Q: The target is an Rrf2 family transcriptional regulator from Candidatus Magasanikbacteria: MFLINKQVDYAVQFLLVLASLPKKESLSLRIFSQNRNISFLFLQKIARALKAAGFIDASKGVRGGYFLKVDSQEITLKTVVEALEGKYNALACMKDSYDCPVTQLCLSKNVLSQVQMDILHTMEKYTLSKMATYK

The starting nanobody, numbered sequentially along its chain, is: QVQLQESGGGLVQAGGSLRLSCAASGRTDSIIVMGWFRQAPGKEREFVAAILWSLGFTNYADSVKGRFTISRDNAKNTVYLQMNSLKPEDTAVYYCAARNRLVAHSSYDYWGQGTQVTVSS

Predicted starting complex, target first:
């Protein structure tokens, strides 16, 4: 199972570019799409999810575009994944709404819960600023 | 600490071209954005161009779009500013700058000493 997919990758790239812009500047999705050779429709889906998560907002006016709404220190790989894919669960039975008939006897749930916590902890260490240092 | 050294400034006639270089040294692995600013006599320092190091994404001030091109050489930790179709209004001290933080609307953390560009009419 791959946690980091194209959607997460493109979202991180988009957020990195937004965070690098000068004051009062926004970024057109079409310009970003052309620059990175990414489908415009796919980026619209990503932008919708990131806006719903409160990371970005649309700029008003004829030029349009998006700008970063929060401090880049508040954005992590964990929060980006959660914005795009929902809360990470290693097993269906770890979801709040799932009733597992073997919960009290499930060794696999205990081990995989610990693995899930370790993965989430690792993803939380990667702030947008830290991810920007990787070349 | 990051140290920045500009070079390539000088005198050029209007319509001419000039290429500035900025070599970064020290803790260059922490650099996220590099860019160019300029300051004409009696004016405030103004943004010219920047490049996001990780992705190579570039951004330009409106006054220089289509005439100036920022680029990078990762192996040499160097950014370049190719300035074409120069105008007397481009006369300024040009400063290289670097950011090691991605905070929205943040200022640049490191600055070079500047290099003079003079465009004669």
């Amino acid at each position: 199972m791959f946690l980091i997919n194209k959607q997460v990758d493109y979202a991180v790239q988009f957020l990195l570019v937004l965070a690098s812009l000068p004051k009062k500047e926004s970024l057109s999705l079409r310009i970003f799409s052309q620059n990175r050779n990414i489908s415009f429709l796919f980026l619209q889906k990503i932008a919708r999810a990131l806006k719903a998560a409160g990371f970005i907002d649309a700029s008003k006016g004829v030029r349009g575009g998006y700008f970063l709404k929060v401090d880049s220190q508040e954005i992590t790989l964990k929060t980006v994944v959660e914005a795009l894919e929902g809360k990470y669960n290693a097993l269906a039975c770890m979801k709040d709404s799932y009733d597992c008939p073997v919960t009290q006897l499930c060794l696999s749930k205990n081990v995989l819960s610990q693995v899930q916590m370790d993965i989430l902890h690792t993803m939380e260490k990667y702030t947008l600023s830290k991810m920007a240092t990787y070349k | 600490q990051v140290q920045l050294q500009e070079s390539g400034g000088g005198l050029v006639q209007a319509g001419g071209s000039l290429r500035l270089s900025c070599a970064a040294s020290g803790r260059t692995d922490s650099i996220i954005v590099m860019g160019w600013f300029r300051q004409a006599p009696g004016k405030e320092r103004e943004f010219v161009a920047a490049i996001l190091w990780s992705l190579g994404f570039t951004n330009y001030a409106d006054s220089v779009k289509g005439r100036f091109t920022i680029s990078r050489d990762n192996a040499k930790n160097t950014v370049y500013l190719q300035m074409n179709s120069l105008k007397p209004e481009d006369t300024a001290v040009y400063y290289c700058a670097a950011r090691n933080r991605l905070v929205a609307h943040s200022s640049y953390d490191y600055w070079g000493q500047g290099t003079q560009v003079t465009v004669s009419s």

A: Every structure here, and every verdict on whether binding rises, falls or holds, is computed rather than measured.

Q: The first round swaps L55Y and R99F into the nanobody. L55 in CDR2 rests against target Q13 and L16, its backbone hydrogen-bonded to R36. R99 in CDR3 hydrogen-bonds to the target backbone at A19 and S20. What happens?

A: The modelled interface deteriorates sharply, leaving no reliable pose. Phenylalanine cannot make arginine's side-chain hydrogen bonds, and tyrosine may crowd the site, but their effects cannot be separated.

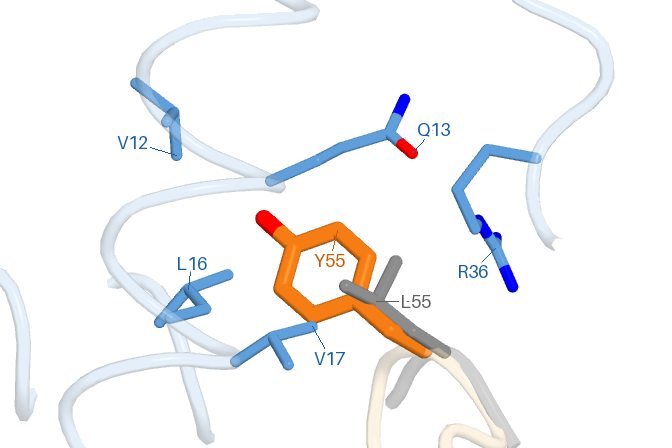
L55Y overlaid on the earlier pose near target Q13, L16 and R36, with the old side chain gray, the new one orange and target residues blue. Only one of the repeated predictions is pictured each time, with dashes for its possible hydrogen bonds; the discussion ignores those that don't recur across predictions.

Q: What about A104Y, where the CDR3 alanine has no stable contact?

A: The modelled interface is essentially unchanged. The tyrosine only grazes target K24 and D71, while framework F47 loses target P22 and R99 loses its bond to target A19. The starting design remains the current lead.

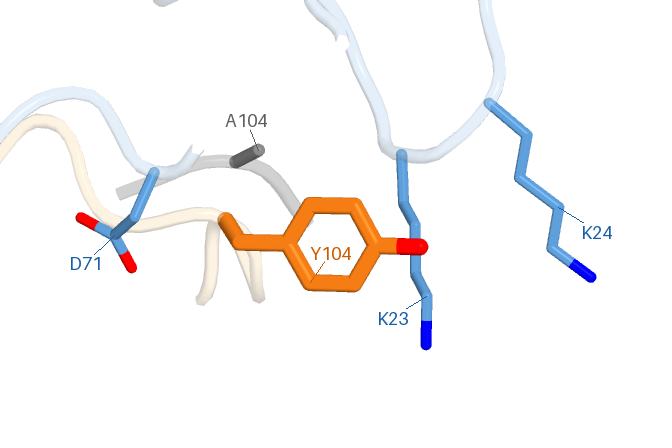
A104Y with target K23, K24 and D71.

Q: And S54W with R99L? S54 in CDR2 brushes target L16, A132 and Y134, and R99 bonds to the target backbone.

A: A large deterioration follows, and the model cannot place the nanobody with confidence. Lost hydrogen bonding at 99 or excess bulk at 54 could be responsible.

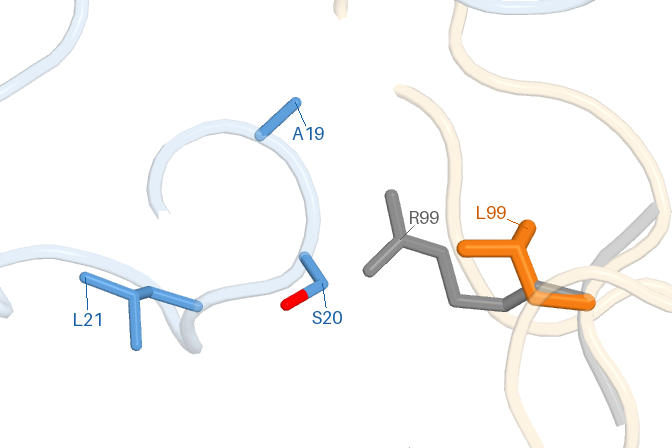
R99L overlaid on the earlier pose near target A19, S20 and L21.

Q: Next come D29E, S30G, L52Y and L55W. In CDR1, D29 skims target T133 and S30 has no regular partner. In CDR2, L52 lies against target L16, V17 and S20, and L55 against Q13 and L16.

A: The modelled interface deteriorates badly, with no dependable pose. Larger rings may not fit where the leucines meet the target helix, though the CDR1 swaps could contribute.

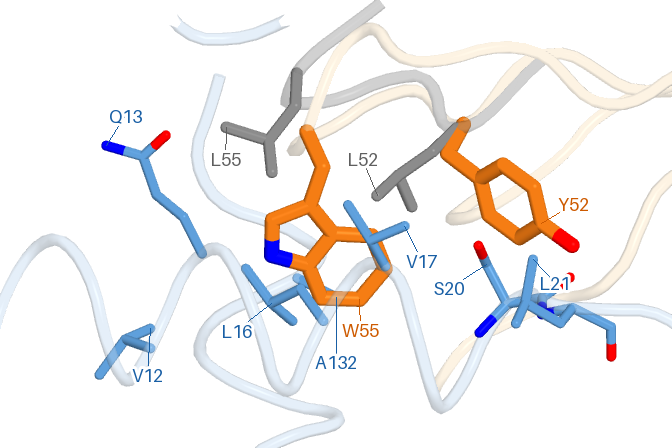
L55W and L52Y overlaid on the earlier pose near target Q13, L16, V17 and S20.

Q: How does V103R fare? This CDR3 valine lightly contacts target D71, S72 and Q73.

A: The modelled interface improves, making this the current lead. Arginine settles against target Q73, and the neighboring L102 trades target S20 for L128. A polar side chain plausibly suits this polar patch better than valine.

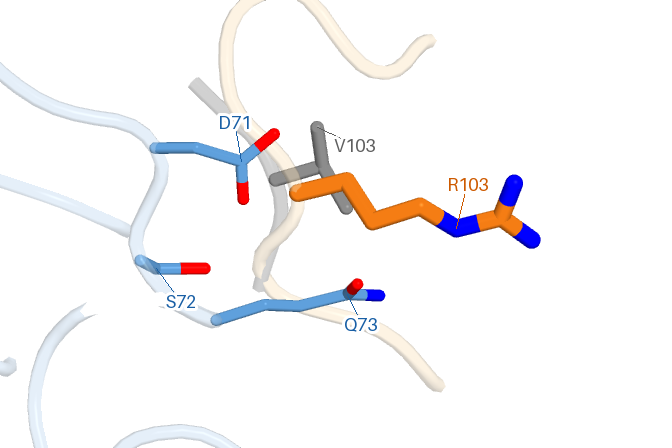
V103R with target D71, S72 and Q73.

Q: What of I32L in CDR1, where isoleucine sits against target A132 and T133?

A: The modelled interface deteriorates severely, and the pose becomes uncertain. Leucine differs only in its branching, and the contacts do not explain so large an effect.

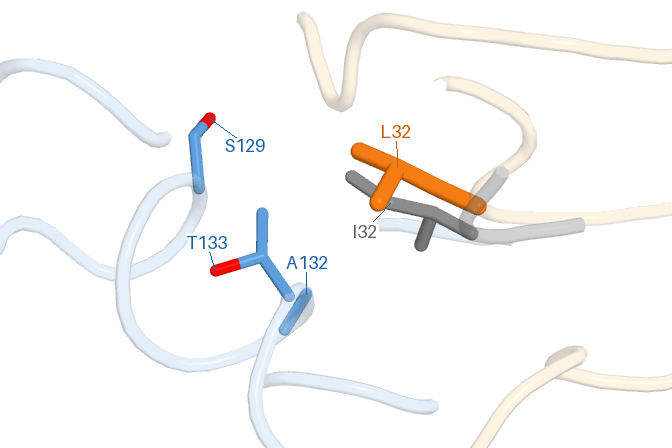
I32L with target S129, A132 and T133.

Q: Take W53L with R101S. W53 in CDR2 leans on target K135, and R101 in CDR3 just reaches target S129.

A: Together they improve the modelled interface, and both join the current lead. The smaller residues keep the same partners. S54 now meets target A132 and L102 regains S20, although V33 loosens from target S20 and R99 loses its bond to A19. Less bulk may let the loops settle differently, but neither swap can claim the credit alone.

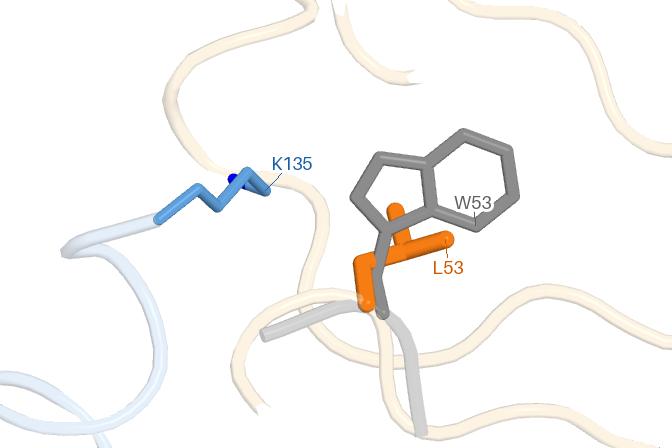
W53L with target K135.

Q: Now D29E, V33A, L55Y and L102T. D29's backbone bonds to target K135, V33 grazes target S20, and L55 meets target Q13, L16 and R36. L102 nestles among target A19, S20, L128, S129 and A132, with backbone bonds to S72 and S129.

A: No convincing pose survives a large deterioration of the modelled interface. A smaller, polar threonine probably fills L102's niche poorly, though L55Y was also in an earlier setback.

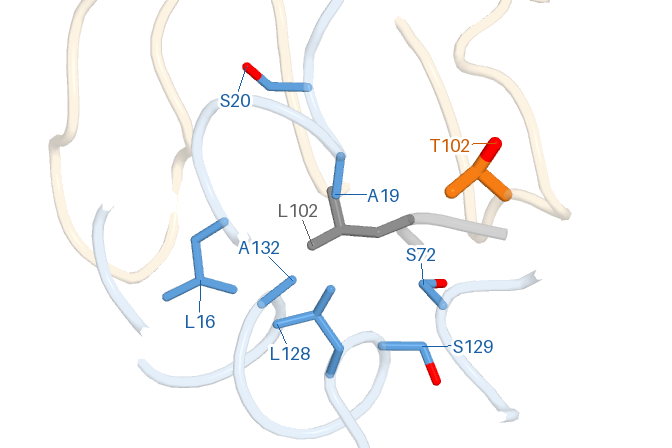
L102T with target A19, S20, S72, L128, S129 and A132.

Q: What about I32L, G56D, R103S and A104Y together? I32 contacts target S129, A132 and T133, while G56 in CDR2 has no partner. R103 touches target Q73 and bonds through its backbone to S72, and A104 brushes target D71.

A: The modelled interface improves, and the current lead takes all four. S103 keeps arginine's contacts and adds a hydrogen bond to target D71, while Y104 lies against target V70 and D71. L32 keeps isoleucine's partners and D56 finds none. V33 regains target S20 as L102 loses A132.

The new contacts around target D71 may explain the gain. Earlier, I32L alone was harmful and A104Y alone neutral, so their effects seem to depend on the surrounding sequence.

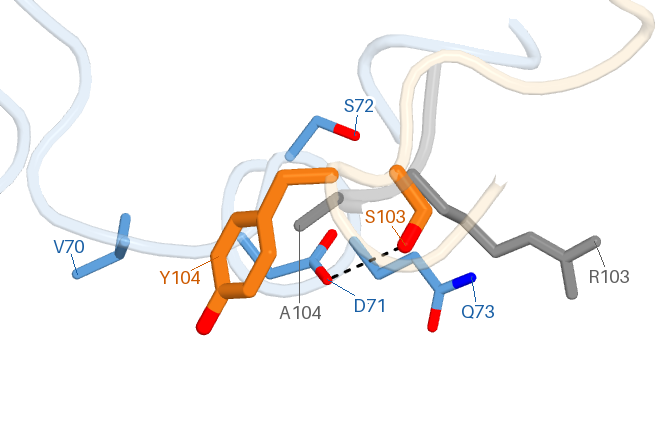
R103S and A104Y with target V70, D71, S72 and Q73.

Q: Consider L32F with F57D. L32 rests on target S129, A132 and T133, and F57 in CDR2 covers target V17, L27 and N35.

A: The modelled interface deteriorates steeply, with no trustworthy placement. A charged aspartate is a poor chemical match for target V17 and L27, though the ring at 32 may also interfere.

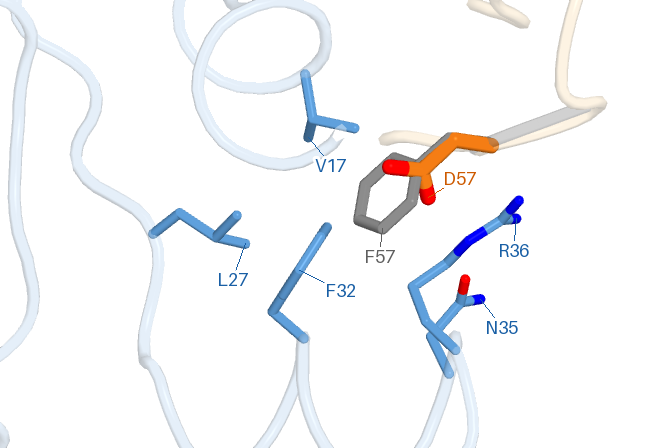
F57D overlaid on the earlier pose near target V17, L27, F32 and N35.

Q: And L32Q with F57N, replacing those same residues at the same contacts?

A: Again the deterioration is large and the pose unresolved. Neutral amides do not substitute, suggesting that at least one of these sites needs a nonpolar side chain.

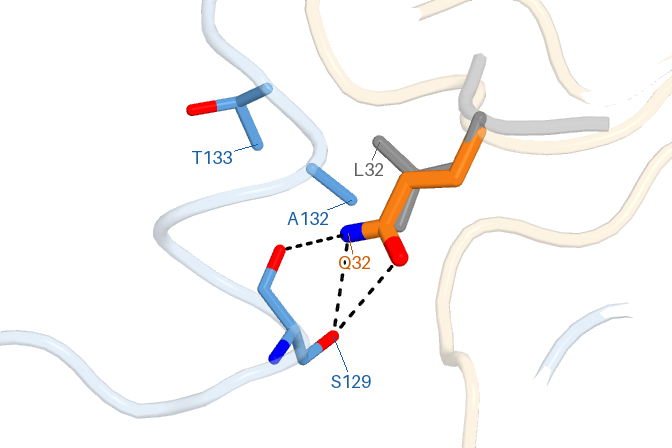
L32Q with target S129, A132 and T133.

Q: What do N59W and R99Y do? N59 in CDR2 touches target L21, and R99 bonds to the backbone of target S20.

A: They make the modelled interface deteriorate greatly. Tyrosine keeps the bond, tryptophan reaches target S20 as well as L21, and L102 recovers target A132. However, L32, V33 and F47 lose target S129, S20 and P22, respectively. The rings may be nudging their neighbors off the surface.

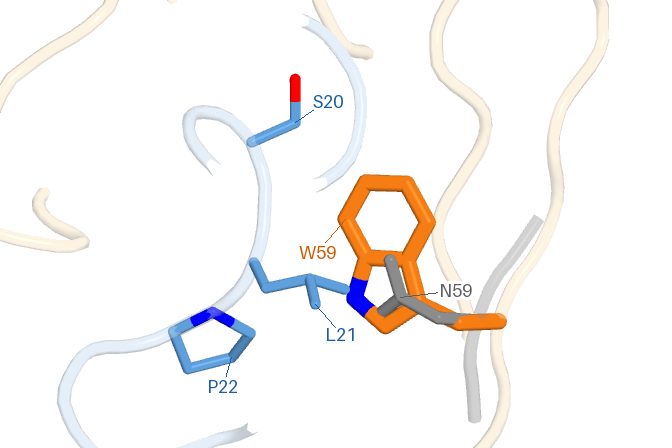
N59W with target S20, L21 and P22.

Q: How about L52W and Y104L? L52 contacts target L16, V17 and S20, and Y104 contacts target V70 and D71.

A: The modelled interface deteriorates heavily, and no clear pose emerges. Tryptophan may be too large against the helix, or leucine may fail to replace the tyrosine ring.

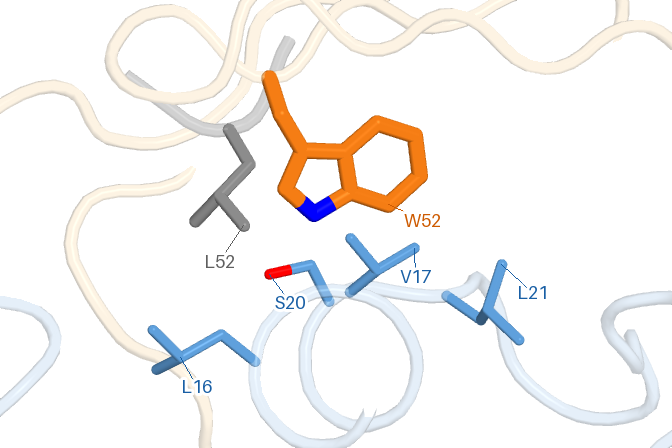
L52W with target L16, V17, S20 and L21.

Q: Then H105Y and S107G, both in CDR3? H105 skims target D71, and S107 has no lasting contact.

A: This pair improves the modelled interface and enters the current lead. Y105 lies against target D71 and Q73, while G107 makes no contact. Y104 shifts from its packing with target V70 and D71 to hydrogen-bond with the backbone of L18 and A19, and R99 regains target A19. The larger ring, glycine's flexibility or both may help the loop reseat.

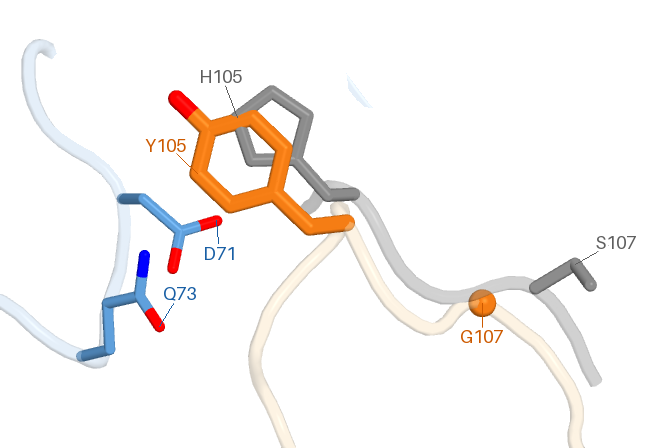
H105Y and S107G with target D71 and Q73.

Q: What follows from L32R with Y105N? L32 sits on target S129, A132 and T133, and Y105 on target D71 and Q73.

A: The modelled interface deteriorates by a wide margin. Arginine keeps target A132 and T133 and bonds to the backbone of S129, but asparagine merely brushes target K23. Y104 loses its bonds to target L18 and A19, and L102 loses L128. The ring at 105 may therefore brace the loop, although L32R could share the blame.

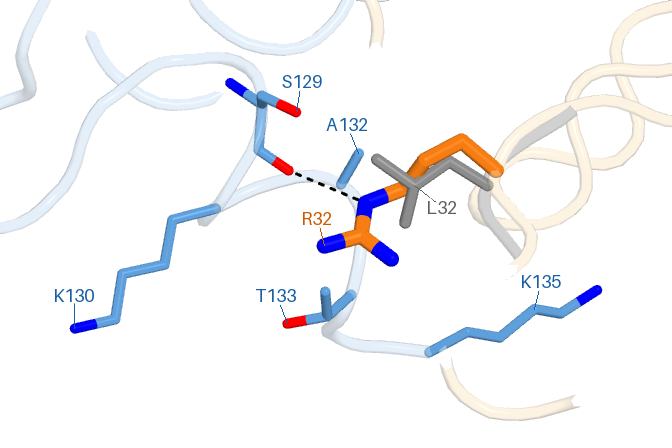
L32R with target S129, A132 and T133.

Q: And S54M alone, where serine touches target A132?

A: The modelled interface holds about level, so the current lead keeps serine. Methionine also reaches target L16, and D29 gains a backbone bond to target K135. There seems to be room for a flexible side chain, but no clear benefit.

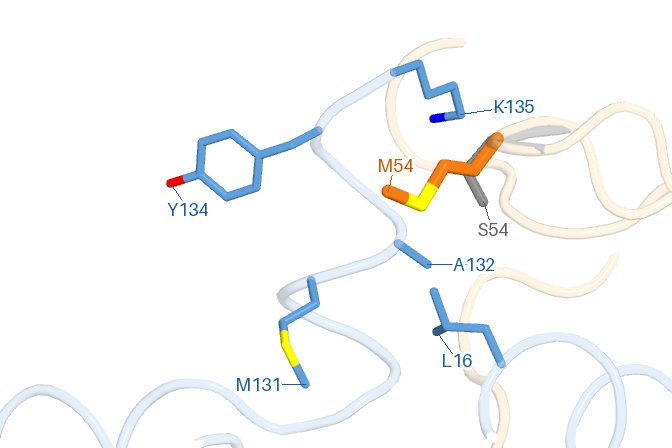
S54M with target L16, A132 and K135.

Q: Next are L32I, L53W, S103I and Y104P. L32 meets target S129, A132 and T133, L53 grazes target K135, and S103 bonds to target D71 and S72. Y104 lies along target L21, P22 and K23, bonding to the backbone of L18, A19 and L21 and, through its own backbone, to D71.

A: The deterioration is large, and the model settles on no pose. Isoleucine lacks serine's hydroxyl, and proline has neither tyrosine's hydroxyl nor a backbone NH. Those losses are plausible causes, though the reversions at 32 and 53 may matter too.

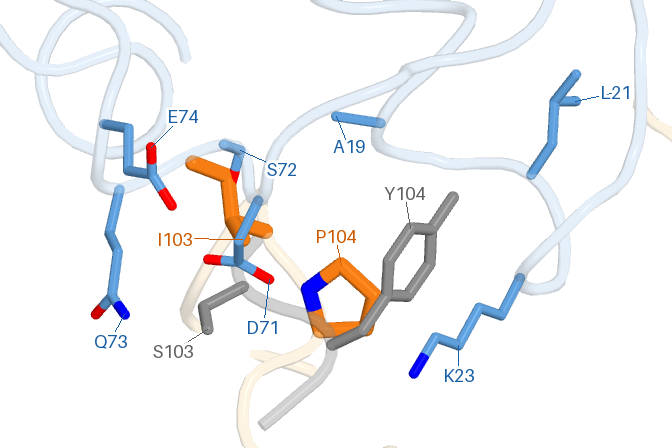
Y104P and S103I overlaid on the earlier pose near target A19, L21, D71 and S72.

Q: What about L52F with Y104Q? L52 rests on target L16, V17 and S20, and Y104 spans target L18, A19, L21 to K23 and D71.

A: The modelled interface deteriorates strongly. Phenylalanine keeps leucine's partners, but glutamine only grazes target D71. F57 gains target F32 and L102 gains A132, while L32, S54 and L55 lose target S129, A132 and L16, respectively. Losing tyrosine's network is a likely cause, perhaps compounded by crowding at 52.

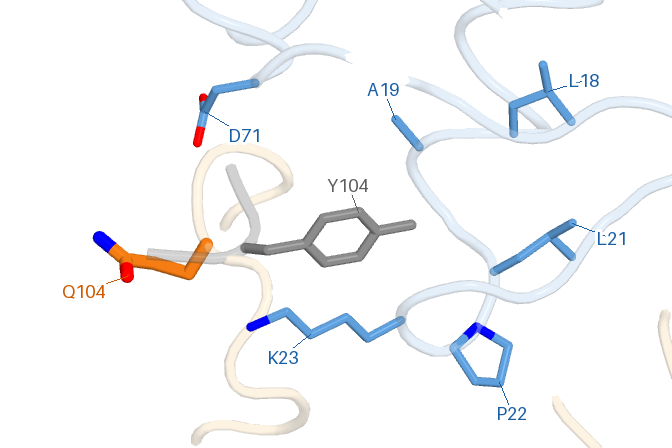
Y104Q with target L18, A19, L21, P22, K23 and D71.

Q: Which design is best overall?

A: It is the lead that emerged with H105Y and S107G, which also carries I32L, W53L, G56D, R101S, V103S and A104Y. Its interface is confidently modelled and greatly improved over the start.

Its sequence is: QVQLQESGGGLVQAGGSLRLSCAASGRTDSILVMGWFRQAPGKEREFVAAILLSLDFTNYADSVKGRFTISRDNAKNTVYLQMNSLKPEDTAVYYCAARNSLSYYSGYDYWGQGTQVTVSS

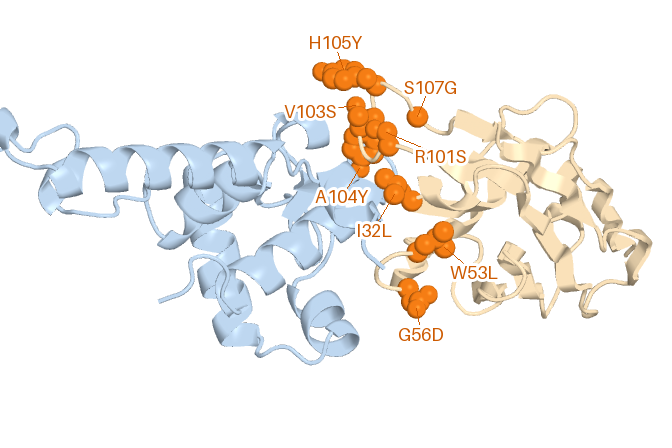
The whole final complex, with the target pale blue, the nanobody pale orange and side chains that differ from the start as orange spheres.

Q: What does this target want from a binder?

A: The predictions favor nonpolar CDR2 side chains along the helix from target Q13 to S20: leucines at 52 and 55, and phenylalanine at 57 reaching target L27. Across the site, nanobody L32 covers target S129, A132 and T133, while L102 fits between target A19 and L128.

In CDR3, they favor arginine at 99 for bonding to the target backbone, and a polar residue such as serine at 103 beside target D71. Tyrosine at 104 offers both a ring and hydrogen bonds to the stretch from target L18 to K23, supported by another tyrosine at 105 against target D71 and Q73.

They disfavor designs with larger rings at 52 or 55, polar residues at 57, or replacements for R99, L102 or either tyrosine. Those warnings come from combined swaps, so each is provisional, and position 32 shows that even a conservative change can depend on the rest of the design.